Editing a minibinder against a Verrucomicrobiota [Fe-S]-binding protein

The target is an [Fe-S]-binding protein from Verrucomicrobiota, or possibly one domain of it.

Target sequence: MTTPTTHSGSTGPKVGSEKLVKLSEAAASHLMGLLQKKEYPMGALKVSVVGGGCSGLQYQMELVPGAGPKDIVVESRGVRISVDPKSAVFISGSEVDFSTDLLKGGFRVTNPNARATCSCGDSFST

The binder is a helical 79-residue minibinder that starts as: SKDKLKRFFREVYEELKERLPEEKREVFEEAFEAFLDVVDDGDDEEESLRIMIRLVRRFFPDGPAERLVKRRYREFVGN

Modelled complex:
Amino acid sequence: MTTPTTHSGSTGPKVGSEKLVKLSEAAASHLMGLLQKKEYPMGALKVSVVGGGCSGLQYQMELVPGAGPKDIVVESRGVRISVDPKSAVFISGSEVDFSTDLLKGGFRVTNPNARATCSCGDSFST
Amino acid sequence: SKDKLKRFFREVYEELKERLPEEKREVFEEAFEAFLDVVDDGDDEEESLRIMIRLVRRFFPDGPAERLVKRRYREFVGN
């Protein structure tokens, strides 16, 4: 279950592993509910790198009805993550987490491999 | 050509991978394969180099790896 399979010969985006990007249990649980509410049976969390943060990078996350044809798709804890190749370079090794913290709740991206780190908040839209 | 550029980046990648702890090599490999897709999709060699530098900075916080990439690129374009 850690790597998606393409045994059925489907056409579409490339398949990546959880080494590239993954979801925490909290994030996956929350996203499953949101995807079900949106009625997106092939839906995914789209993660993109955008500029404008305190270190020059921010992540934008949104629910999409399906992954783009040039995206890399990772299945993590039963939820699909869709990432364009450029964003995949910058997100590599990261985890998407979800927090109910009273002051800083929401989705955020953390990267244990980063040394000169960005810790800026990220945006999520539905 | 993009084939020559990708070979150049892969040669540098292979050298840098040997400097990483084994547990980080798999994630570095996946990130590099995504980078090659960026090279295929783009048409700007210098932008590709800038993205490669950012990739290297994620895995190598010191200056030597970044300097190696820049030096090898100067050699690649000059010859």

The site centres on a short target helix carrying Pro85, Lys86, Ala88, Val89 and Phe90, followed by Ser92 and Gly93. Around this largely nonpolar patch lie the target's Leu20, Ile72, Asn113 and the loop lysines Lys14, Lys19 and Lys70. The binder meets it with helices 2 and 3. All structures and binding effects here are computed predictions, with no experimental measurement behind them.

Step 1. F35H, in helix 2, greatly reduces predicted binding, so the starting design remains the running best. Binder Phe35 only grazes target Val89, yet with histidine the binder cannot be placed reliably. The phenyl ring may support the binder's own helix packing, a job less suited to a polar ring.

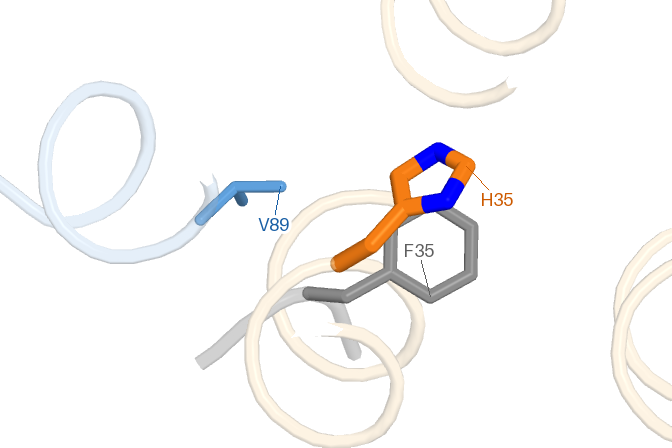
F35H beside target Val89, with the old side chain gray, the new one orange and target residues blue. Only one of the repeated predictions is pictured each time, with dashes for its possible hydrogen bonds; the text counts only contacts that most of the models share.

Step 2. With D37L, in helix 2, the modelled interface improves, giving a new running best. Binder Asp37 lies against target Lys14 and Pro85 and forms a salt bridge with the lysine. Leucine gives up that bridge, keeps both neighbours and also reaches target Ile72. These partly nonpolar surroundings may be a poor home for a short carboxylate.

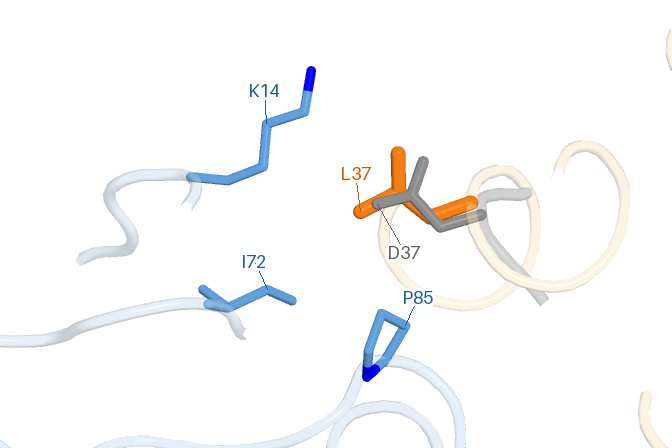
D37L with target Lys14, Ile72 and Pro85.

Step 3. E26R, V38L and F59Q together are predicted to destabilize the complex severely, and none is kept. In helix 2, Arg26 still touches target Lys19 but replaces a salt bridge with like charges, while Leu38 keeps valine's contacts with target Pro85 and Lys86. In helix 3, Gln59 loses a light touch on target Ser92 and Asn113. Repulsion is plausible, but no single edit can be blamed.

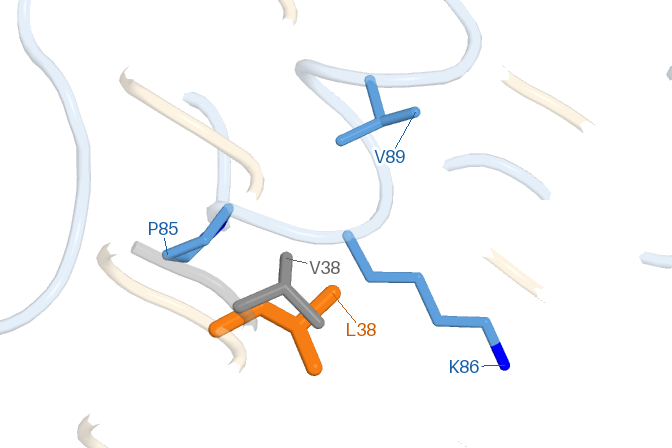
V38L with target Pro85, Lys86 and Val89.

Step 4. F59Y improves predicted binding and is carried forward. Both rings only skim target Ser92 and Asn113, so the local contacts do not explain the gain. Elsewhere, binder Asp62 gains a salt bridge to target Arg115, and binder Arg58 trades hydrogen bonds with target Val89 and Ser92 for one to the Phe90 backbone.

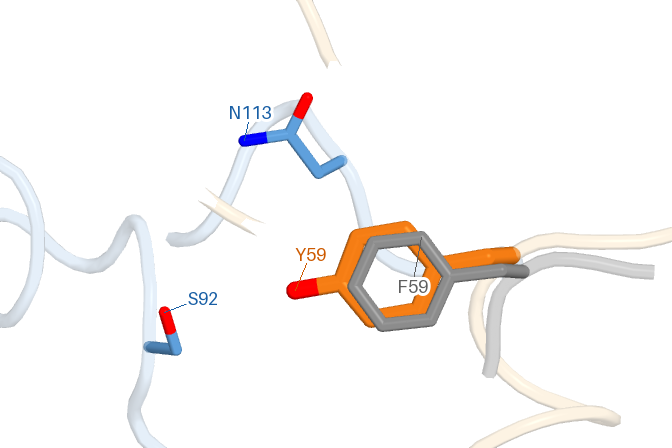
F59Y beside target Ser92 and Asn113.

Step 5. R57Q, in helix 3, leaves predicted binding essentially unchanged and is not kept. Arginine and glutamine each just brush target Arg115, which suggests that charge at this peripheral position matters little.

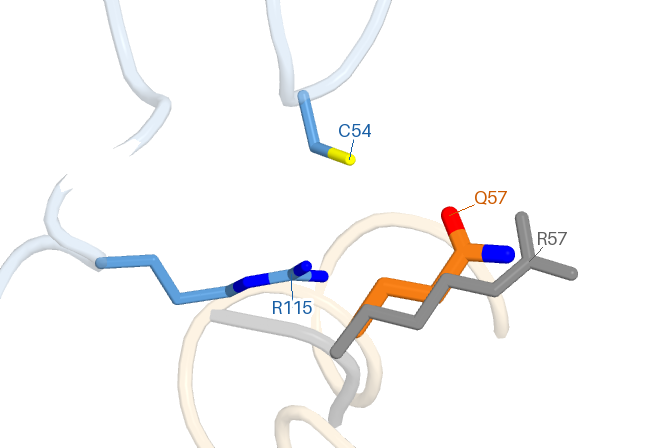
R57Q with target Cys54 and Arg115.

Step 6. A31M, in helix 2, is expected to reduce affinity sharply, so alanine stays. Binder Ala31 rests on target Val89. Methionine keeps that contact and adds target Ser92, but the backbone of binder Val27 loses its hydrogen bond to that serine. The longer side chain probably disturbs a close fit between helix and target.

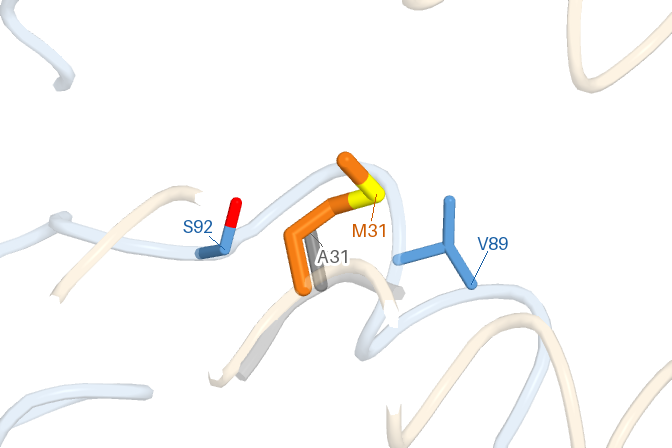
A31M with target Val89 and Ser92.

Step 7. L37I makes no real difference to predicted binding, and leucine stays. Isoleucine touches the same target residues, Lys14, Ile72 and Pro85, so its different branching appears tolerated. The salt bridge from binder Asp41 to target Lys70 disappears without evident cost.

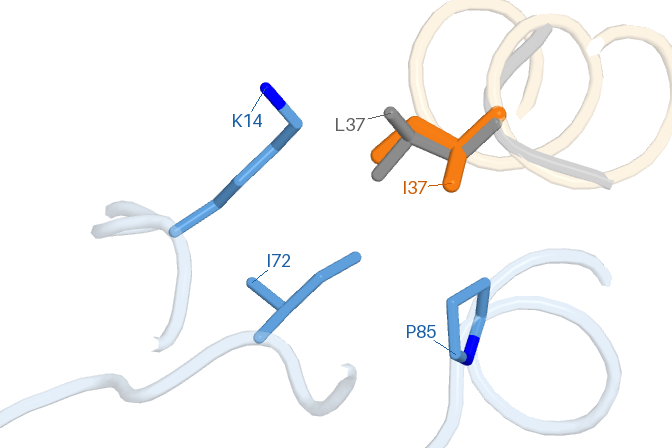
L37I with target Lys14, Ile72 and Pro85.

Step 8. The modelled interface deteriorates with L37F, which is dropped. Phenylalanine meets target Lys14, Ile72 and Pro85 just as leucine does, so its extra bulk finds no new partner. A rigid ring may fit less comfortably here.

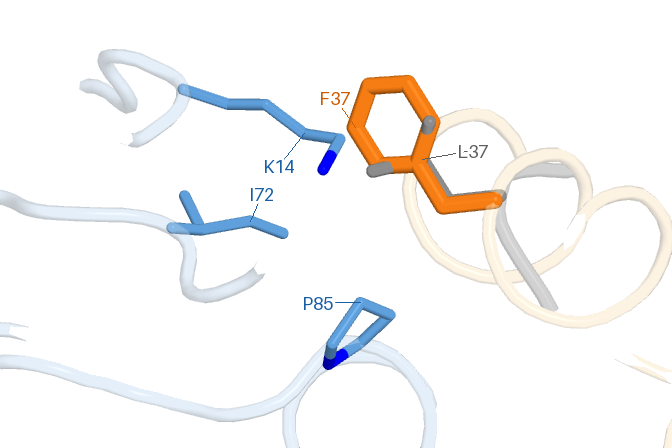
L37F with target Lys14, Ile72 and Pro85.

Step 9. E30D, in helix 2, strongly reduces predicted binding and is discarded. Binder Glu30 hydrogen-bonds to target Ser17 and lies against Lys19 and Leu20, whereas aspartate makes only glancing contact with target Lys19 and Ser92. Binder Glu26, Val27 and Ala31 lose packing too. Removing one methylene shortens the nonpolar stem and draws the charge inward, which may unsettle this whole stretch.

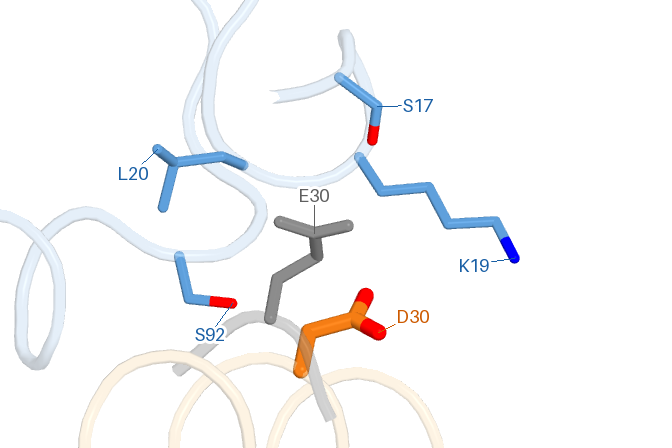
E30D with target Ser17, Lys19, Leu20 and Ser92.

Step 10. R58Y, in helix 3, is predicted to destabilize the complex and is not adopted. Binder Arg58 contacts target Phe90 and Ala114 and hydrogen-bonds to the Phe90 backbone. Tyrosine keeps Ala114, reaches target Leu57 and bonds to target Asn111, but leaves Phe90. The new contacts apparently do not make up for that loss.

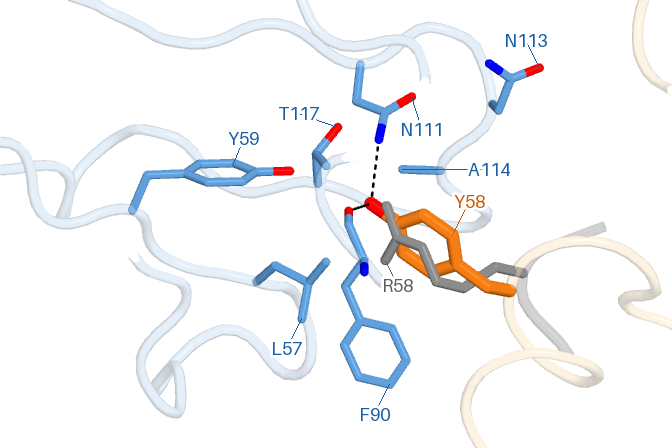
R58Y with target residues including Leu57, Phe90, Asn111 and Ala114.

Step 11. Predicted binding is about the same with L37K, so the running best stands. Of leucine's target partners, lysine keeps only Pro85, while contacts shift around binder Val27, Glu30 and Ala31. Since losing Ile72 does no net harm, the gain in step 2 may owe more to removing aspartate than to leucine's particular packing.

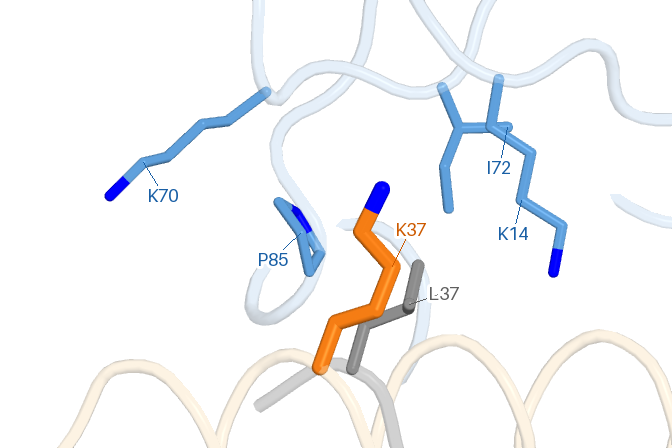
L37K with target Lys14, Lys70, Ile72 and Pro85.

Step 12. With V27L, in helix 2, the modelled interface deteriorates badly, and valine is retained. Binder Val27 sits against target Ser92 and Gly93. Leucine keeps Gly93 and the backbone hydrogen bond to Ser92 but no longer packs against that serine, and binder Glu30 loses its bond to target Ser17. The compact shape of valine seems to match this loop better.

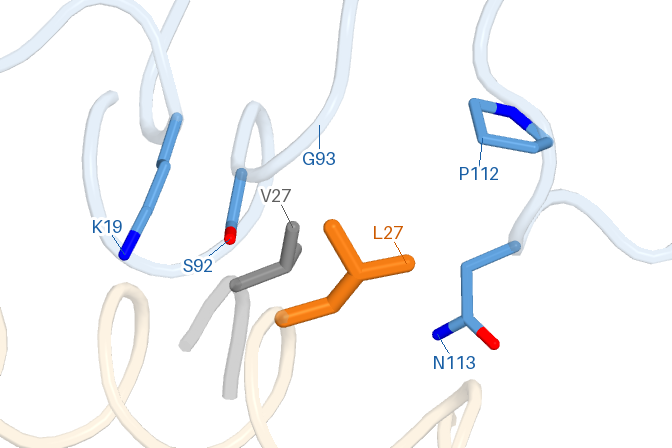
V27L with target residues including Lys19, Ser92 and Gly93.

Step 13. D62Q, in the loop after helix 3, is neutral for predicted binding and is not kept. Glutamine loses the salt bridge to target Arg115 and finds no lasting contact in its place. That bridge therefore looks dispensable, as exposed ion pairs often are.

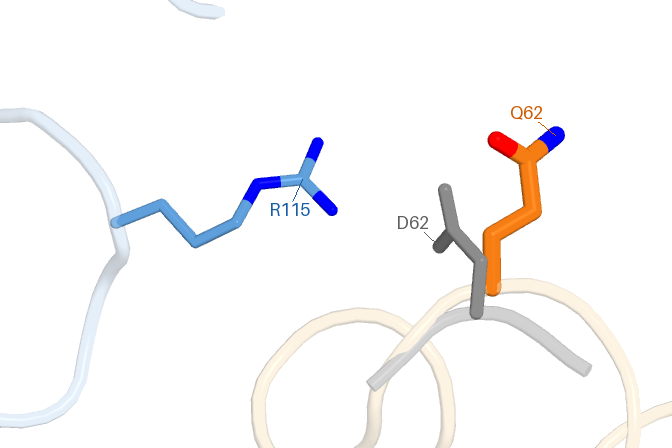
D62Q beside target Arg115.

Step 14. A34E, in helix 2, is expected to reduce affinity greatly and is rejected. Binder Ala34 nestles against target Ala88 and Val89. Glutamate holds only Val89, and binder Val27, Glu30 and Ala31 each lose a contact. Both its size and the cost of burying a charge could contribute.

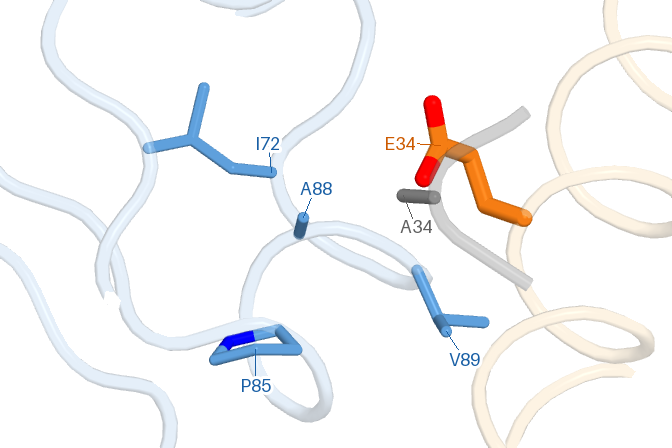
A34E with target Ile72, Pro85, Ala88 and Val89.

Step 15. D41Q, at the end of helix 2, is predicted to stabilize the complex and joins the running best. Binder Asp41 forms a salt bridge with target Lys70, whereas glutamine lies along that lysine and hydrogen-bonds to its backbone. The longer, neutral side chain may gain more from this fit than aspartate does from charge pairing.

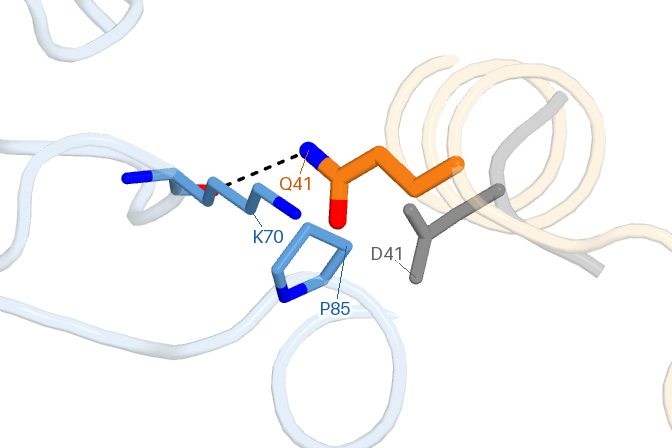
D41Q with target Lys70 and Pro85.

Step 16. Predicted binding is heavily reduced by A34V, so alanine stays. Valine keeps target Ala88 and Val89 and adds Ile72. As in step 14, however, binder Val27, Glu30 and Ala31 lose their respective contacts with target Gly93, Ser17 and Val89. A charged and a nonpolar replacement cause the same losses, which points to size as the problem.

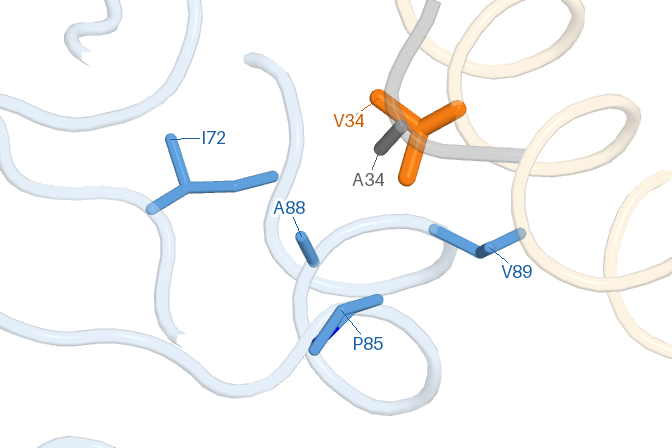
A34V with target Ile72, Pro85, Ala88 and Val89.

Step 17. E30V, R57Q and R58M together are expected to enhance affinity, and all are carried forward. Binder Val30 gives up the hydrogen bond to target Ser17 but, unlike aspartate, stays packed against Lys19 and Leu20. Binder Met58 loses the bond to the target Phe90 backbone yet still rests on that residue, and both it and binder Tyr59 now pack against target Asn113. Binder position 57 has no stable contact before or after, and R57Q alone is neutral in step 5. The credit cannot be divided, though the result suggests that packing matters more than hydrogen bonding at positions 30 and 58.

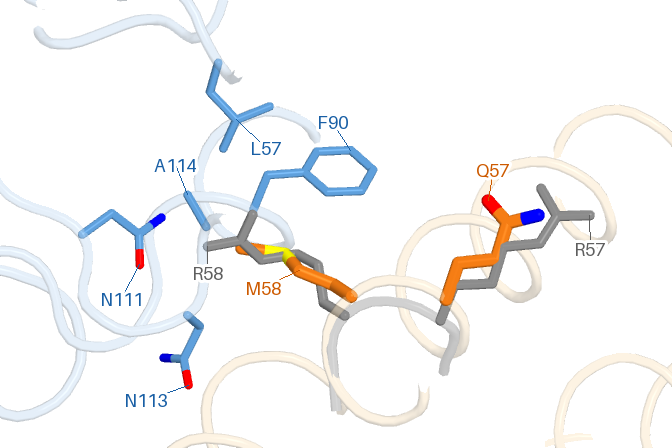
R58M and R57Q with target Leu57, Phe90, Asn111, Asn113 and Ala114.

Step 18. E11R, in helix 1, leaves predicted binding much as it is and is not taken up. Neither side chain engages the target, which probably explains why even a charge reversal is tolerated.

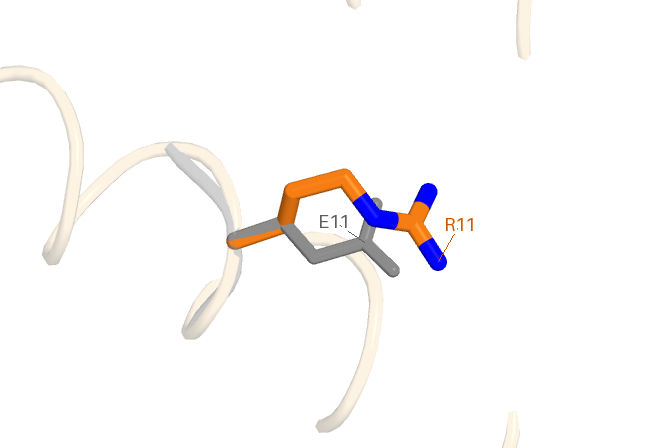
E11R, with the old binder overlaid on the new pose and no target residue near enough to draw.

Step 19. G42D, in the loop after helix 2, has no appreciable effect on predicted binding, and glycine stays. Although it adjoins binder Gln41, this position makes no persistent target contact with either residue.

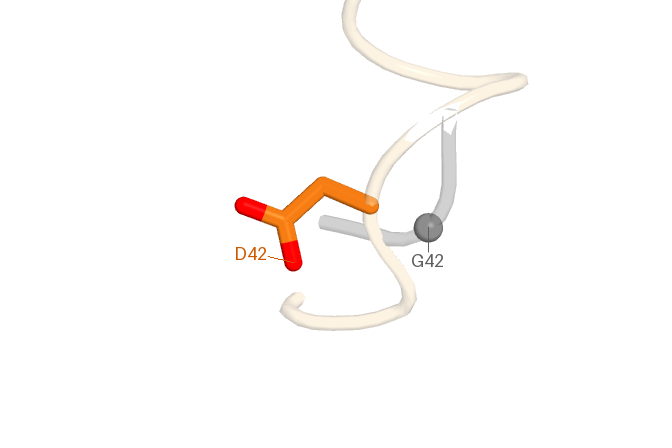
G42D, with no target residue near enough to draw.

The overall best is the design from step 17, carrying E30V, D37L, D41Q, R57Q, R58M and F59Y. Its predicted binding is greatly improved over the start, and its interface is modelled with confidence.

Final sequence: SKDKLKRFFREVYEELKERLPEEKREVFEVAFEAFLLVVDQGDDEEESLRIMIRLVQMYFPDGPAERLVKRRYREFVGN

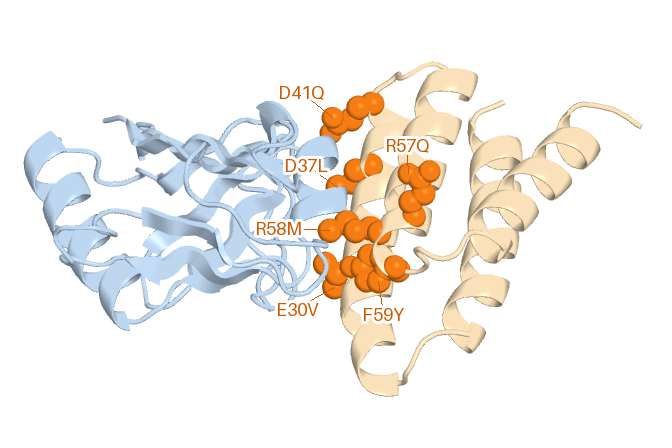
The final complex, with the target pale blue, the binder pale orange and side chains that differ from the start as orange spheres.

For this target, the predictions favor a helix that lies close against the site, with compact side chains at its centre: binder Ala31 and Ala34 over the target's Ala88 and Val89 patch, and binder Val27 against target Ser92 and Gly93. Binder position 30 should pack against target Lys19 and Leu20, as glutamate and valine do. Further along, position 37 accepts leucine, isoleucine or lysine near target Pro85, and Gln41 suits target Lys70.

On helix 3, binder Ile51, Arg54, Leu55 and Met58 cover target Val89 and Phe90, and tyrosine is favored at 59, beside target Asn113. Binder Val38 rests on target Pro85 and Lys86, while binder Glu26 and Glu47 pair with target Lys19 and Lys86, though none of these three is tested alone.

The predictions argue against extra bulk at binder positions 27, 31 and 34, aspartate at 30 or 37, phenylalanine at 37, tyrosine at 58 and histidine in place of Phe35. Despite the lysines around the site, they favor neutral side chains over the salt-bridging aspartates at 37 and 41, and they disfavor added contacts that disturb the close seating of helix 2.